# Reading a nanobody interface with a PilZ domain-containing protein

The starting design is a nanobody that rests its CDR2 and CDR3 loops against the strands of its target, a PilZ domain-containing protein from Pseudomonadota.

Target: MPAAKVASYVRRQPRWECDVEVVVEDDCGRELMGRVANMSDGGFMAECEEKVRLGSIVEVRVPGRGRLRAEVRWVLGWRFGAMILSETPEG

Starting nanobody: QVQLQESGGGLVQPGGSLRLSCAASGSTVSTAFVGWYRQAPGKQREPVAISLTPTETDYAEPVKGRFTISRDNAQNKVYLQMNSLKPEDTAVYYCWLLQGWRDPDSWGQGTQVTVSS

Backbone model:
């Protein structure tokens, strides 16, 4: 496992930056470029090239890790926070 | 039970200022995500300002530089200072609180802000 990819994950407490480029699949099935900036055991903050819908379920594909299903709990501009519902590892 | 009560709305002329206040009970403002949303007639409720931590905030683009969200942790209150108000800011403003990712959202009943000459 490349150390750079492992070092990109953001851990809960403290909520520190960890830039990870991701693919966000929104509730309409669009695949959008995004970036996870802060992640904890229960949720994460991210940016996305299009606005995601408050309350929607998104799927976030994290390179080298898998897919996160998450419910959008807040949206402001191109940023959003989401509660992690489940994770499906890839590999 | 979390309860949020907004106050401070009213009628104001364009260019004026208002300060909205939100008193919270049943939760701790200092450790929560807090924010303000608004809903204009015929439109969907939209976020205006969110405070993620006491020092980390973000704003909807139309209000950046004009609105400021803040907290009073000792009194368990959230504020929205609204300056340089425009007619398009006319809406019902709602206080919002999310204690933790897995907790339900909490909302106030709303306070009307009307910007009109």
């Amino acid at each position: 496992m490349p150390a750079a990819k492992v070092a990109s994950y953001v851990r809960r407490q403290p909520r520190w930056e960890c830039d990870v480029e991701v693919v966000v699949e929104d509730d309409c099935g669009r695949e959008l470029m995004g970036r996870v900036a802060n992640m904890s055991d229960g949720g994460f903050m991210a940016e996305c090239e299009e606005k995601v819908r408050l309350g929607s379920i998104v799927e976030v594909r994290v390179p080298g890790r898998g897919r996160l299903r998450a419910e959008v709990r807040w949206v402001l501009g191109w940023r959003f926070g989401a509660m992690i519902l489940s994770e499906t590892p890839e590999g | 039970q979390v309860q949020l009560q907004e106050s401070g709305g009213g009628l104001v002329q364009p260019g004026g200022s208002l300060r909205l206040s939100c008193a919270a009970s049943g939760s701790t403002v200092s450790t929560a995500f807090v924010g303000w949303y608004r809903q204009a007639p015929g439109k969907q409720r939209e976020p205006v300002a969110i405070s993620l931590t006491p020092t980390e905030t973000d704003y909807a683009e139309p209000v950046k530089g004009r609105f400021t969200i803040s907290r009073d942790n000792a009194q368990n209150k959230v504020y929205l200072q609204m300056n340089s108000l425009k007619p398009e800011d006319t809406a019902v403003y709602y206080c919002w609180l999310l204690q933790g990712w897995r907790d339900p959202d909490s909302w106030g009943q709303g306070t009307q802000v009307t910007v009109s000459s």

Numbering is sequential along each chain, not by an antibody scheme. Nanobody residues P47, I50, L52 and W96 cover a hydrophobic patch formed by target M45, W74 and L76. In CDR3, W101 lies among target G42, G43, F44, R73, G81, A82 and M83. The nanobody's E56 and D58 form salt bridges with target R79, and its D105 pairs with target R73.

All structures and effects on binding described here are computed, not measured in a laboratory. Substitutions are always in the nanobody, and target residues are marked as such. Each mutant is built from and compared with the current lead, initially the starting design.

## 1. L52V+D58F+W101Y

L52 touches target M45 and W74, D58 meets target L76 and R79, and W101 fills the site between target F44 and M83. What follows from changing all three?

Prediction: The combination is computed to be favorable and becomes the current lead. V52 keeps only target W74, while F58 gives up the salt bridge to lie against target M45 and R79. Y101 preserves the tryptophan's contacts and adds a hydrogen bond to the target F44 backbone. That bond and the new aromatic packing may outweigh E56 now sitting near like-charged target E17.

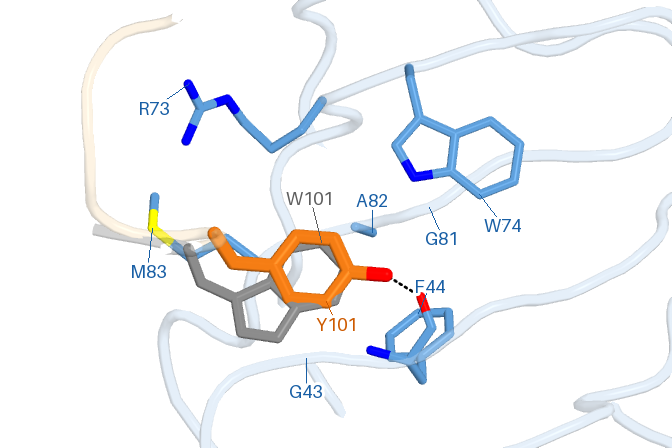
W101Y, with the old side chain gray, the new one orange, and target residues including F44, R73 and M83 blue. The close-ups each come from a single predicted structure, whose polar contacts are dashed; the discussion ignores those that don't recur across predictions.

## 2. Y59H+Y101N

Y59 grazes target L76, whereas Y101 is surrounded by target residues. Can smaller polar side chains replace them?

Prediction: This pair is computed to be strongly unfavorable. H59 still grazes target L76, but N101 hardly reaches target G42 and M83. The nanobody shifts, and R102 and D103 lose their contacts, suggesting that the ring at 101 anchors this part of CDR3.

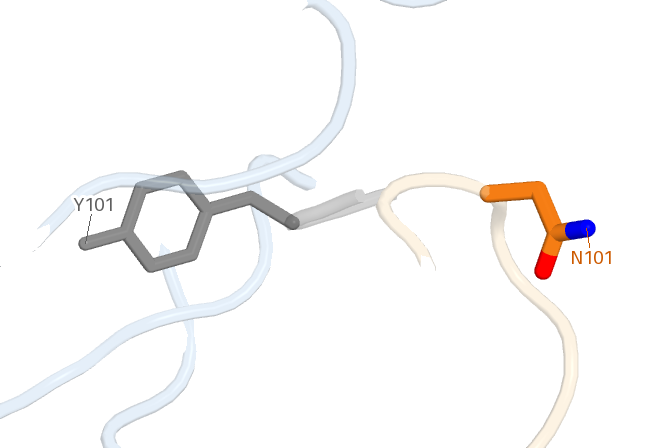
Y101N, with the earlier binder laid onto the new pose.

## 3. I50V+L98P+D103T

I50 covers target W74 and L76, L98 leans on target R73, and D103 makes a backbone hydrogen bond to that arginine. How does this mutant fare?

Prediction: It is computed to be highly unfavorable, and no reliable placement emerges. Proline may distort CDR3, but there are no contacts to confirm this.

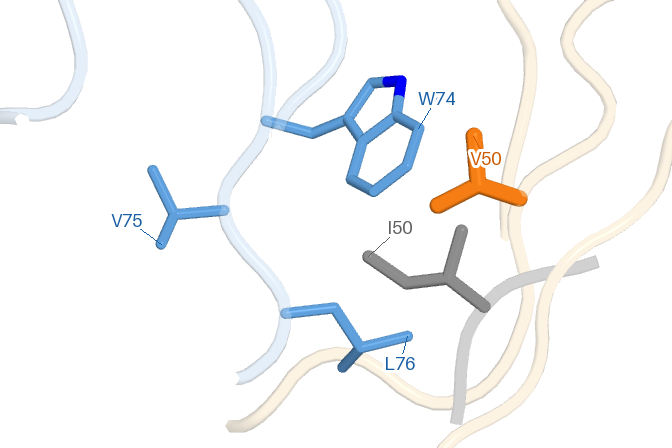
I50V beside target W74, V75 and L76.

## 4. E56Q+L98R+Y101W

E56 pairs with target R15 and hydrogen-bonds to target N38, while L98 and Y101 both touch target R73. What happens with glutamine, arginine and tryptophan in their places?

Prediction: The effect is computed to be very unfavorable, leaving the binding mode uncertain. Repulsion between R98 and target R73 is plausible, and tryptophan lacks the tyrosine's hydroxyl.

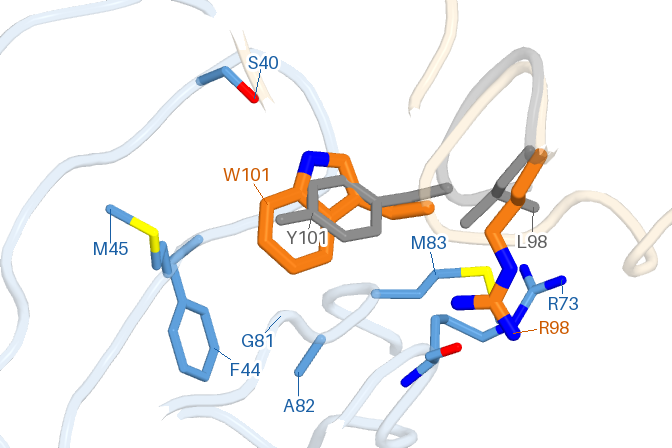
Y101W+L98R laid onto the earlier pose, near target F44, R73 and M83.

## 5. T28S+T31S+L98M

T28 and T31 in CDR1 have no lasting target contact, and L98 rests on target R73. Do these conservative substitutions matter?

Prediction: Together they are computed to be favorable, and all are carried forward. S31 now meets target R12, S28 stays free, and M98 remains on target R73. The added contact could help, as could flexible methionine fitting along the arginine.

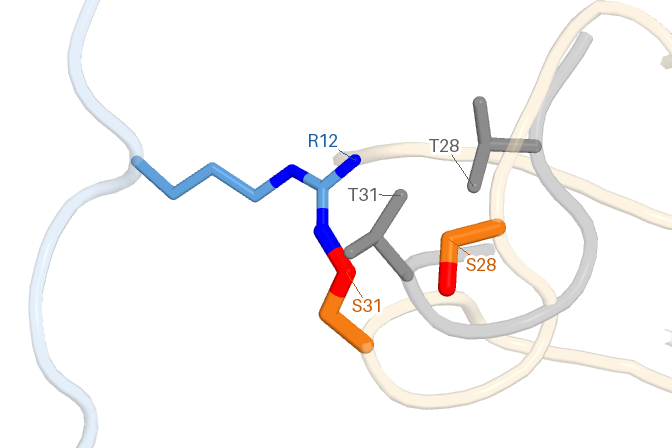
T31S+T28S, shown with target R12.

## 6. F58Y+M98R+Y101W

F58 lies against target M45 and R79, M98 against target R73, and Y101 bonds to the target F44 backbone. What do larger side chains do here?

Prediction: The mutant is computed to be strongly unfavorable and has no dependable pose. As in mutant 4, arginine at 98 may repel target R73, although Y101W is also common to both.

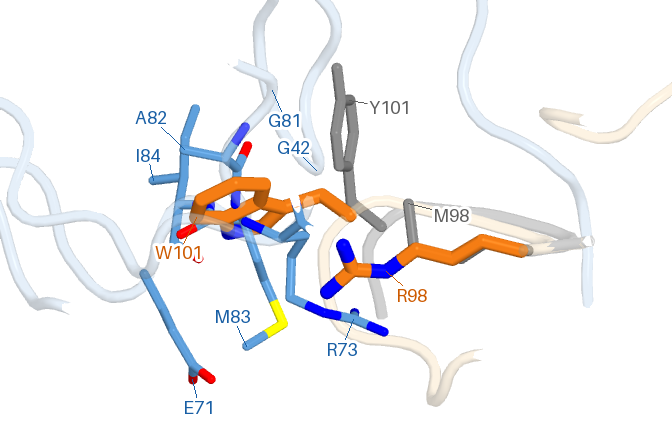
Y101W+M98R overlaid on the earlier pose, with target E71, R73, W74 and M83.

## 7. S31N+F33D+Y101R

In CDR1, S31 touches target R12 and F33 touches target R15, while Y101 sits beside target F44. How are an amide and two new charges received?

Prediction: They are computed to be highly unfavorable. N31 keeps its contact, and D33 gains a salt bridge to target R15 and a hydrogen bond to target W74. However, the pose moves, R101 retains only target M83, and R102 disengages. Losing the aromatic anchor probably outweighs the polar gains.

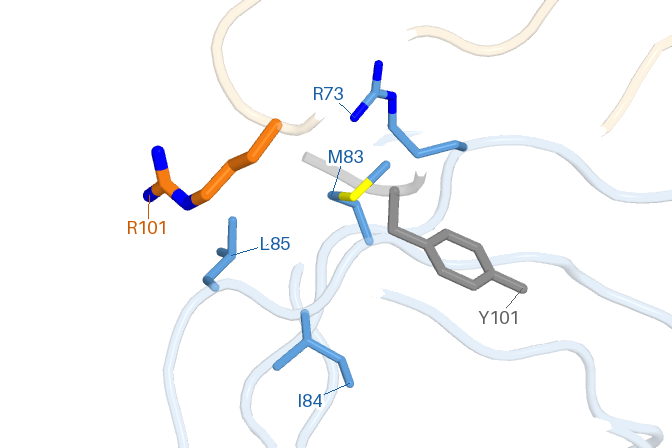
Y101R near target R73, M83 and I84, with the earlier binder laid onto the new pose.

## 8. F33T+E56Q

F33 rests on target R15, and E56 hydrogen-bonds to target N38. What comes of removing a ring and a charge?

Prediction: This change is computed to be favorable, making it the current lead. T33 hydrogen-bonds to target R15. Q56 keeps the bond to target N38, adds one to the target A37 backbone and lies against target E17. Nearby, T55 bonds to target E17 and V52 reaches target N38 and M45, though Y101 leaves target G42. A neutral amide likely lets CDR2 settle closer to the acidic side chain.

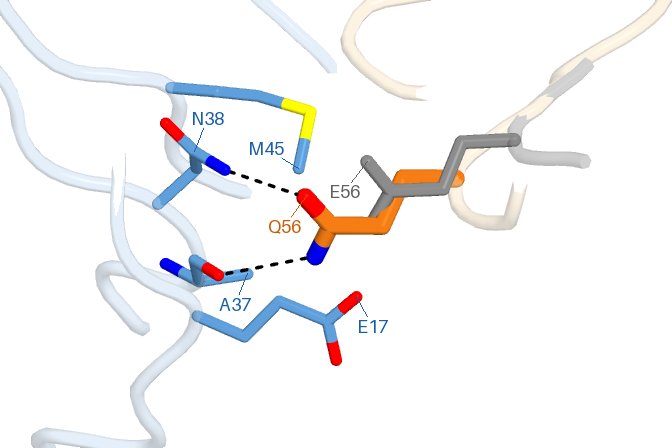
E56Q among target E17, A37, N38 and M45.

## 9. F58H+M98R+R102N

F58 covers target M45 and R79, and M98 meets target R73. R102 touches target M83 and bonds to the target I84 backbone. What is the effect of replacing them?

Prediction: The result is computed to be very unfavorable, with no trustworthy pose. Every mutant containing R98 has behaved this way, here without Y101W. That supports repulsion from target R73 without isolating it.

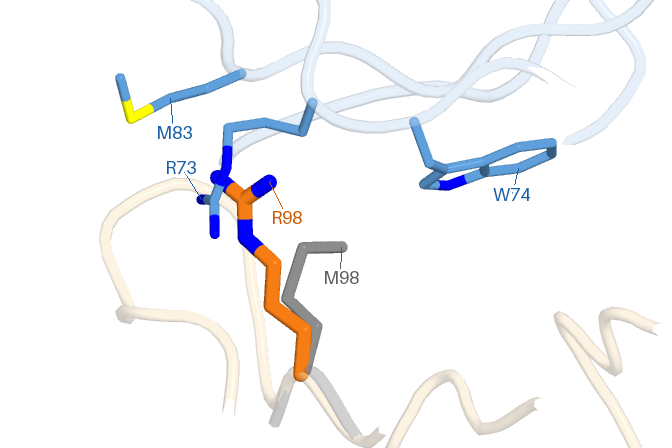
M98R placed on the earlier pose, beside target R73, W74 and M83.

## 10. S28I+I50L+W96M

S28 has no steady partner, I50 touches target W74 and L76, and W96 also meets target W74. Will other hydrophobic side chains serve?

Prediction: These are computed to be strongly unfavorable. I28 stays free and L50 keeps its neighbors, but M96 loses the target. The pose shifts, and Y101 loses its bond to target F44. The broad ring of W96 may be needed to brace the interface.

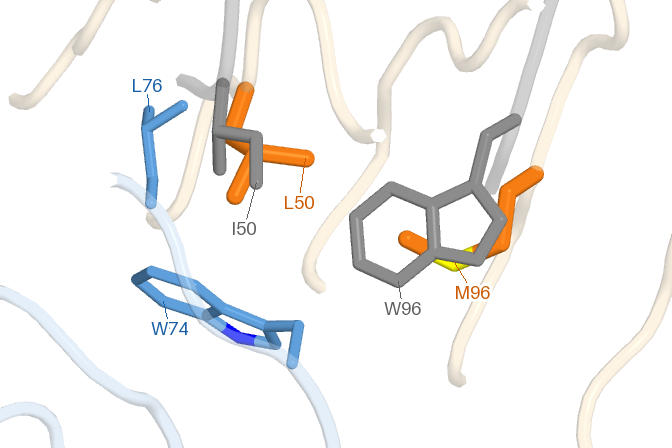
I50L+W96M next to target W74 and L76.

## 11. I50F+V52M

I50 sits on target W74 and L76, and V52 on target N38, M45 and W74. How does this patch respond to more bulk?

Prediction: The enlargement is computed to be highly unfavorable. F50 reaches no new partner, and M52 keeps only target W74. The larger side chains may hold CDR2 away from the surface.

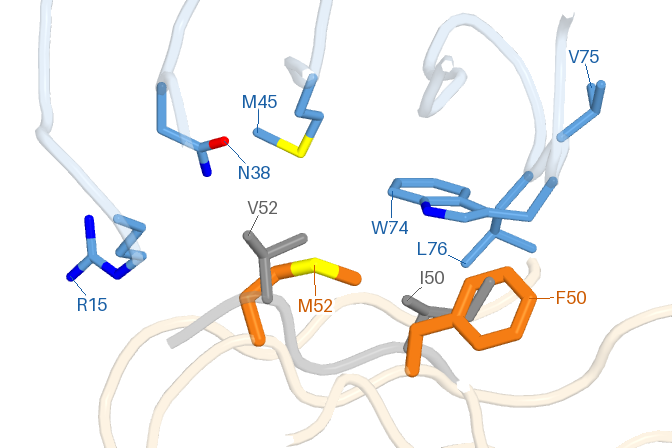
V52M+I50F with target N38, M45, W74 and L76.

## 12. S31T+T55F+Y59W

S31 brushes target R12 and R15, T55 hydrogen-bonds to target E17, and Y59 skims target L76. What does enlarging each one do?

Prediction: The set is computed to be unfavorable. T31 and F55 hold no steady contact, W59 remains peripheral, and V52 loses target M45. A likely cost is the bond to target E17, which phenylalanine's side chain cannot make.

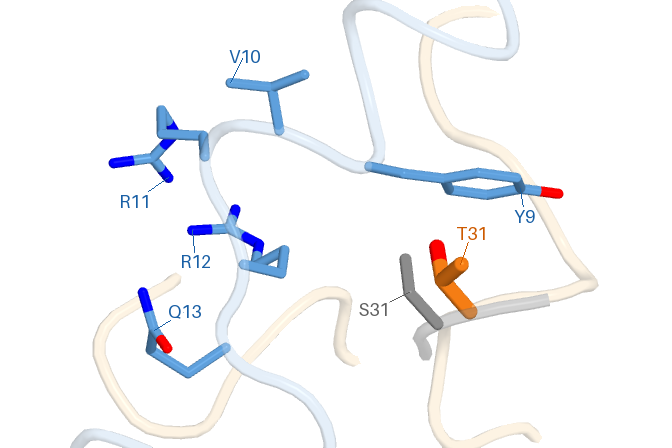
S31T alongside target Y9 to Q13.

## 13. Y59F+Y101I+R102A

Y59 grazes target L76, while Y101 and R102 bond to the target backbone at F44 and I84, respectively. How do nonpolar replacements compare?

Prediction: They are computed to be unfavorable. F59 changes little, I101 retains target R73 and G81 to M83, and A102 still touches target M83. The bonds to target F44 and I84 disappear, as do some T33 and V52 contacts. Hydrophobic packing seems to replace only part of what this loop provided.

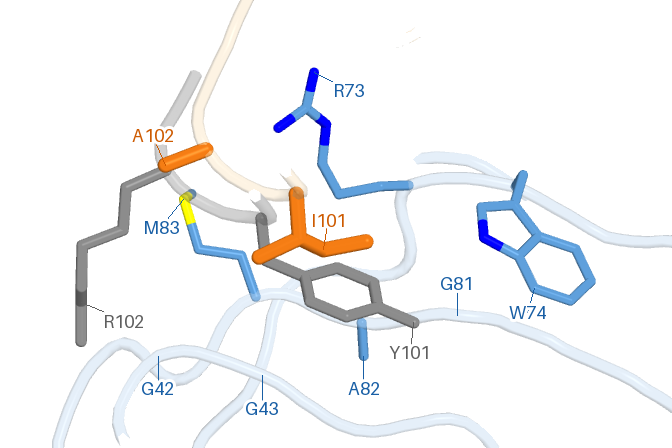
Y101I+R102A near target G43, R73, W74 and M83.

## 14. T33F+Q56E+F58Y

T33 bonds to target R15, Q56 bonds to target A37 and N38, and F58 covers target M45 and R79. What if 33 and 56 revert while 58 gains a hydroxyl?

Prediction: This mutant is computed to be unfavorable. Y58 keeps the same partners, but F33 only skims target W74. E56 pairs with target R15 yet sits near target E17, and V52 and T55 lose contacts. The pattern mirrors mutant 8 and suggests that repulsion offsets the salt bridge.

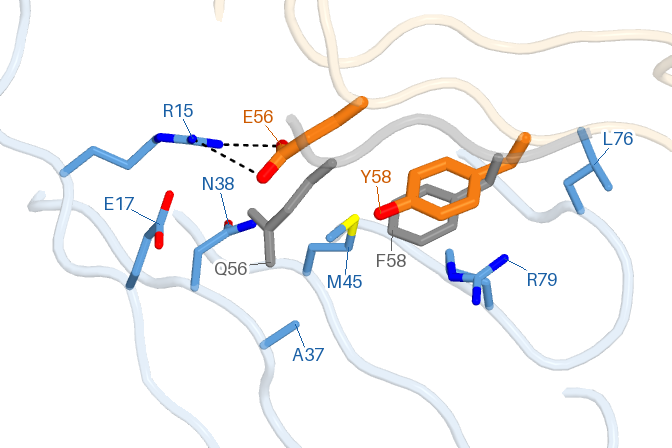
Q56E+F58Y with target R15, E17, M45 and R79.

## 15. F58D+Y101V

The F58 ring lies on target M45 and R79, and the Y101 ring between target F44 and M83. What happens when both give way to short side chains?

Prediction: The exchange is computed to be strongly unfavorable. D58 touches only target R79, V101 no longer reaches target G43, F44 or G81, and D105 loses its salt bridge. Both sites are probably underfilled.

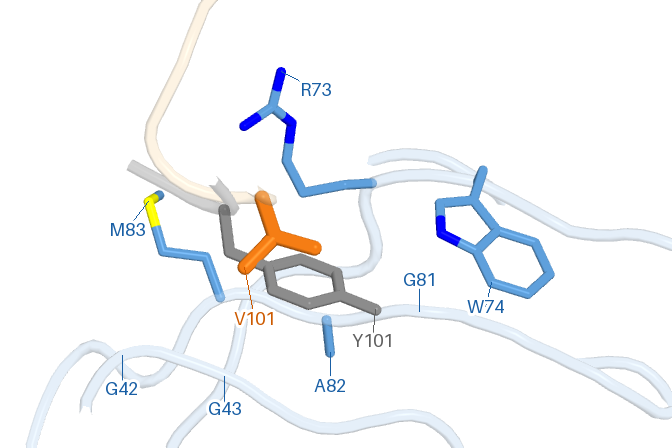
Y101V amid target G43, R73, A82 and M83.

## 16. G26R+S27G+Y59I

G26 and S27 in CDR1 have no stable contact, and Y59 only brushes target L76. Does changing them alter the picture?

Prediction: The effect is computed to be about neutral, so the current lead stays. R26 and G27 remain free, I59 still brushes target L76, and T33 picks up target W74. The substituted positions appear tolerant because they contribute little contact.

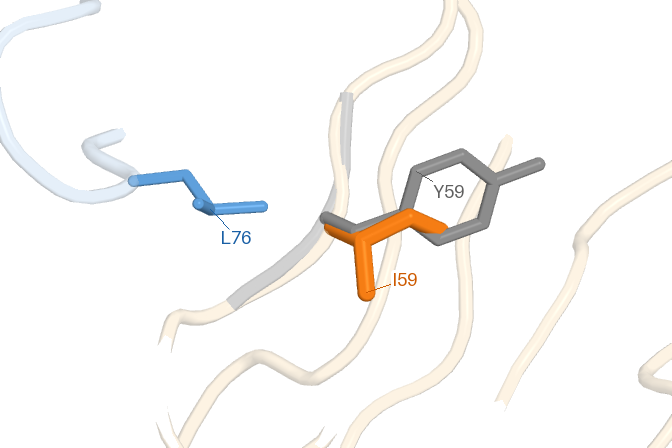
Y59I beside target L76.

## 17. I50D+Y101R

I50 rests on target W74 and L76, and Y101 nestles against target F44, R73 and M83. Do charges suit these sites?

Prediction: The charged pair is computed to be very unfavorable, and no reliable complex forms in the model. Burying aspartate on a hydrophobic patch is probably costly, as is putting arginine beside target R73.

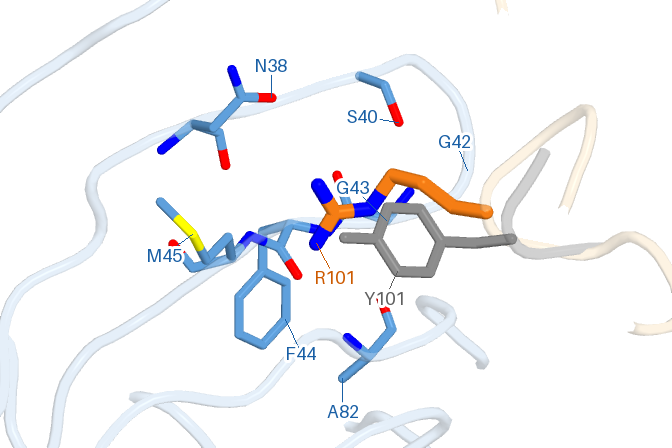
Y101R superimposed on the earlier pose, near target G42, G43, F44 and A82.

## 18. G26E+S27V+S31T

G26 and S27 lack steady partners, while S31 lightly touches target R12 and R15. How does a mutant confined to CDR1 fare?

Prediction: It is computed to be essentially neutral and is not carried forward. E26 and V27 find no partner, and T31 skims target Y9, Q13 and R15. This suggests that S31T was not the main cost in mutant 12.

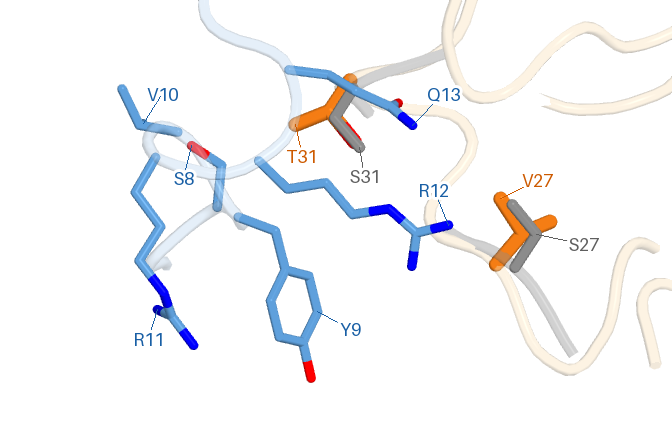
S31T+S27V along target S8 to Q13.

## 19. V52L+F58H+D105I

V52 touches target N38, M45 and W74, F58 covers target M45 and R79, and D105 forms a salt bridge with target R73. What do these replacements bring?

Prediction: Their joint effect is computed to be highly unfavorable. L52 keeps its neighbors, H58 hydrogen-bonds to target R79 but leaves target M45, and I105 touches target R73 without pairing charges. The bonds from T55 to target E17 and Q56 to target A37 also vanish. Both the missing salt bridge and a looser CDR2 may contribute.

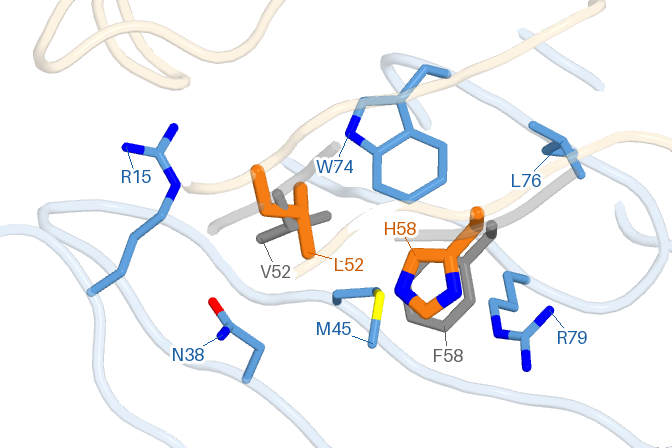
V52L+F58H facing target N38, M45, W74 and R79.

## The final design and what the target wants

The best design is mutant 8, which carries T28S+T31S+F33T+L52V+E56Q+D58F+L98M+W101Y. It is computed to be far more favorable than the start, with a confidently predicted interface.

Final nanobody: QVQLQESGGGLVQPGGSLRLSCAASGSSVSSATVGWYRQAPGKQREPVAISVTPTQTFYAEPVKGRFTISRDNAQNKVYLQMNSLKPEDTAVYYCWLMQGYRDPDSWGQGTQVTVSS

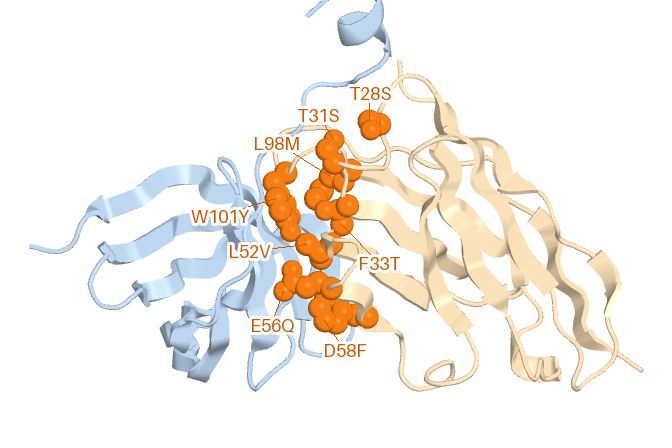
The final complex, with the target pale blue, the nanobody pale orange, and side chains that differ from the start as orange spheres.

Because substitutions always came in groups, preferences at single positions are inferences. In CDR3, the predictions favor tyrosine at 101, filling the site between target F44, R73 and M83 while bonding to the backbone. They also favor surrounding target R73 with an uncharged side chain such as methionine at 98, a backbone hydrogen bond from 103 and an acid at 105, with R102 reaching the target I84 backbone.

Over target M45, W74 and L76, they favor closely fitted hydrophobic residues: isoleucine at 50, valine at 52, phenylalanine at 58 and tryptophan at 96, alongside framework P47. Near target R15, E17 and N38, they favor neutral hydrogen-bonding groups, namely threonine at 33 and 55 and glutamine at 56.

Positions 26, 27 and 59 appear to allow variety. The predictions argue against arginine at 98, small or charged residues at 101, extra bulk at 50 and 52, an acid at 50 or 56, and giving up the ring at 96.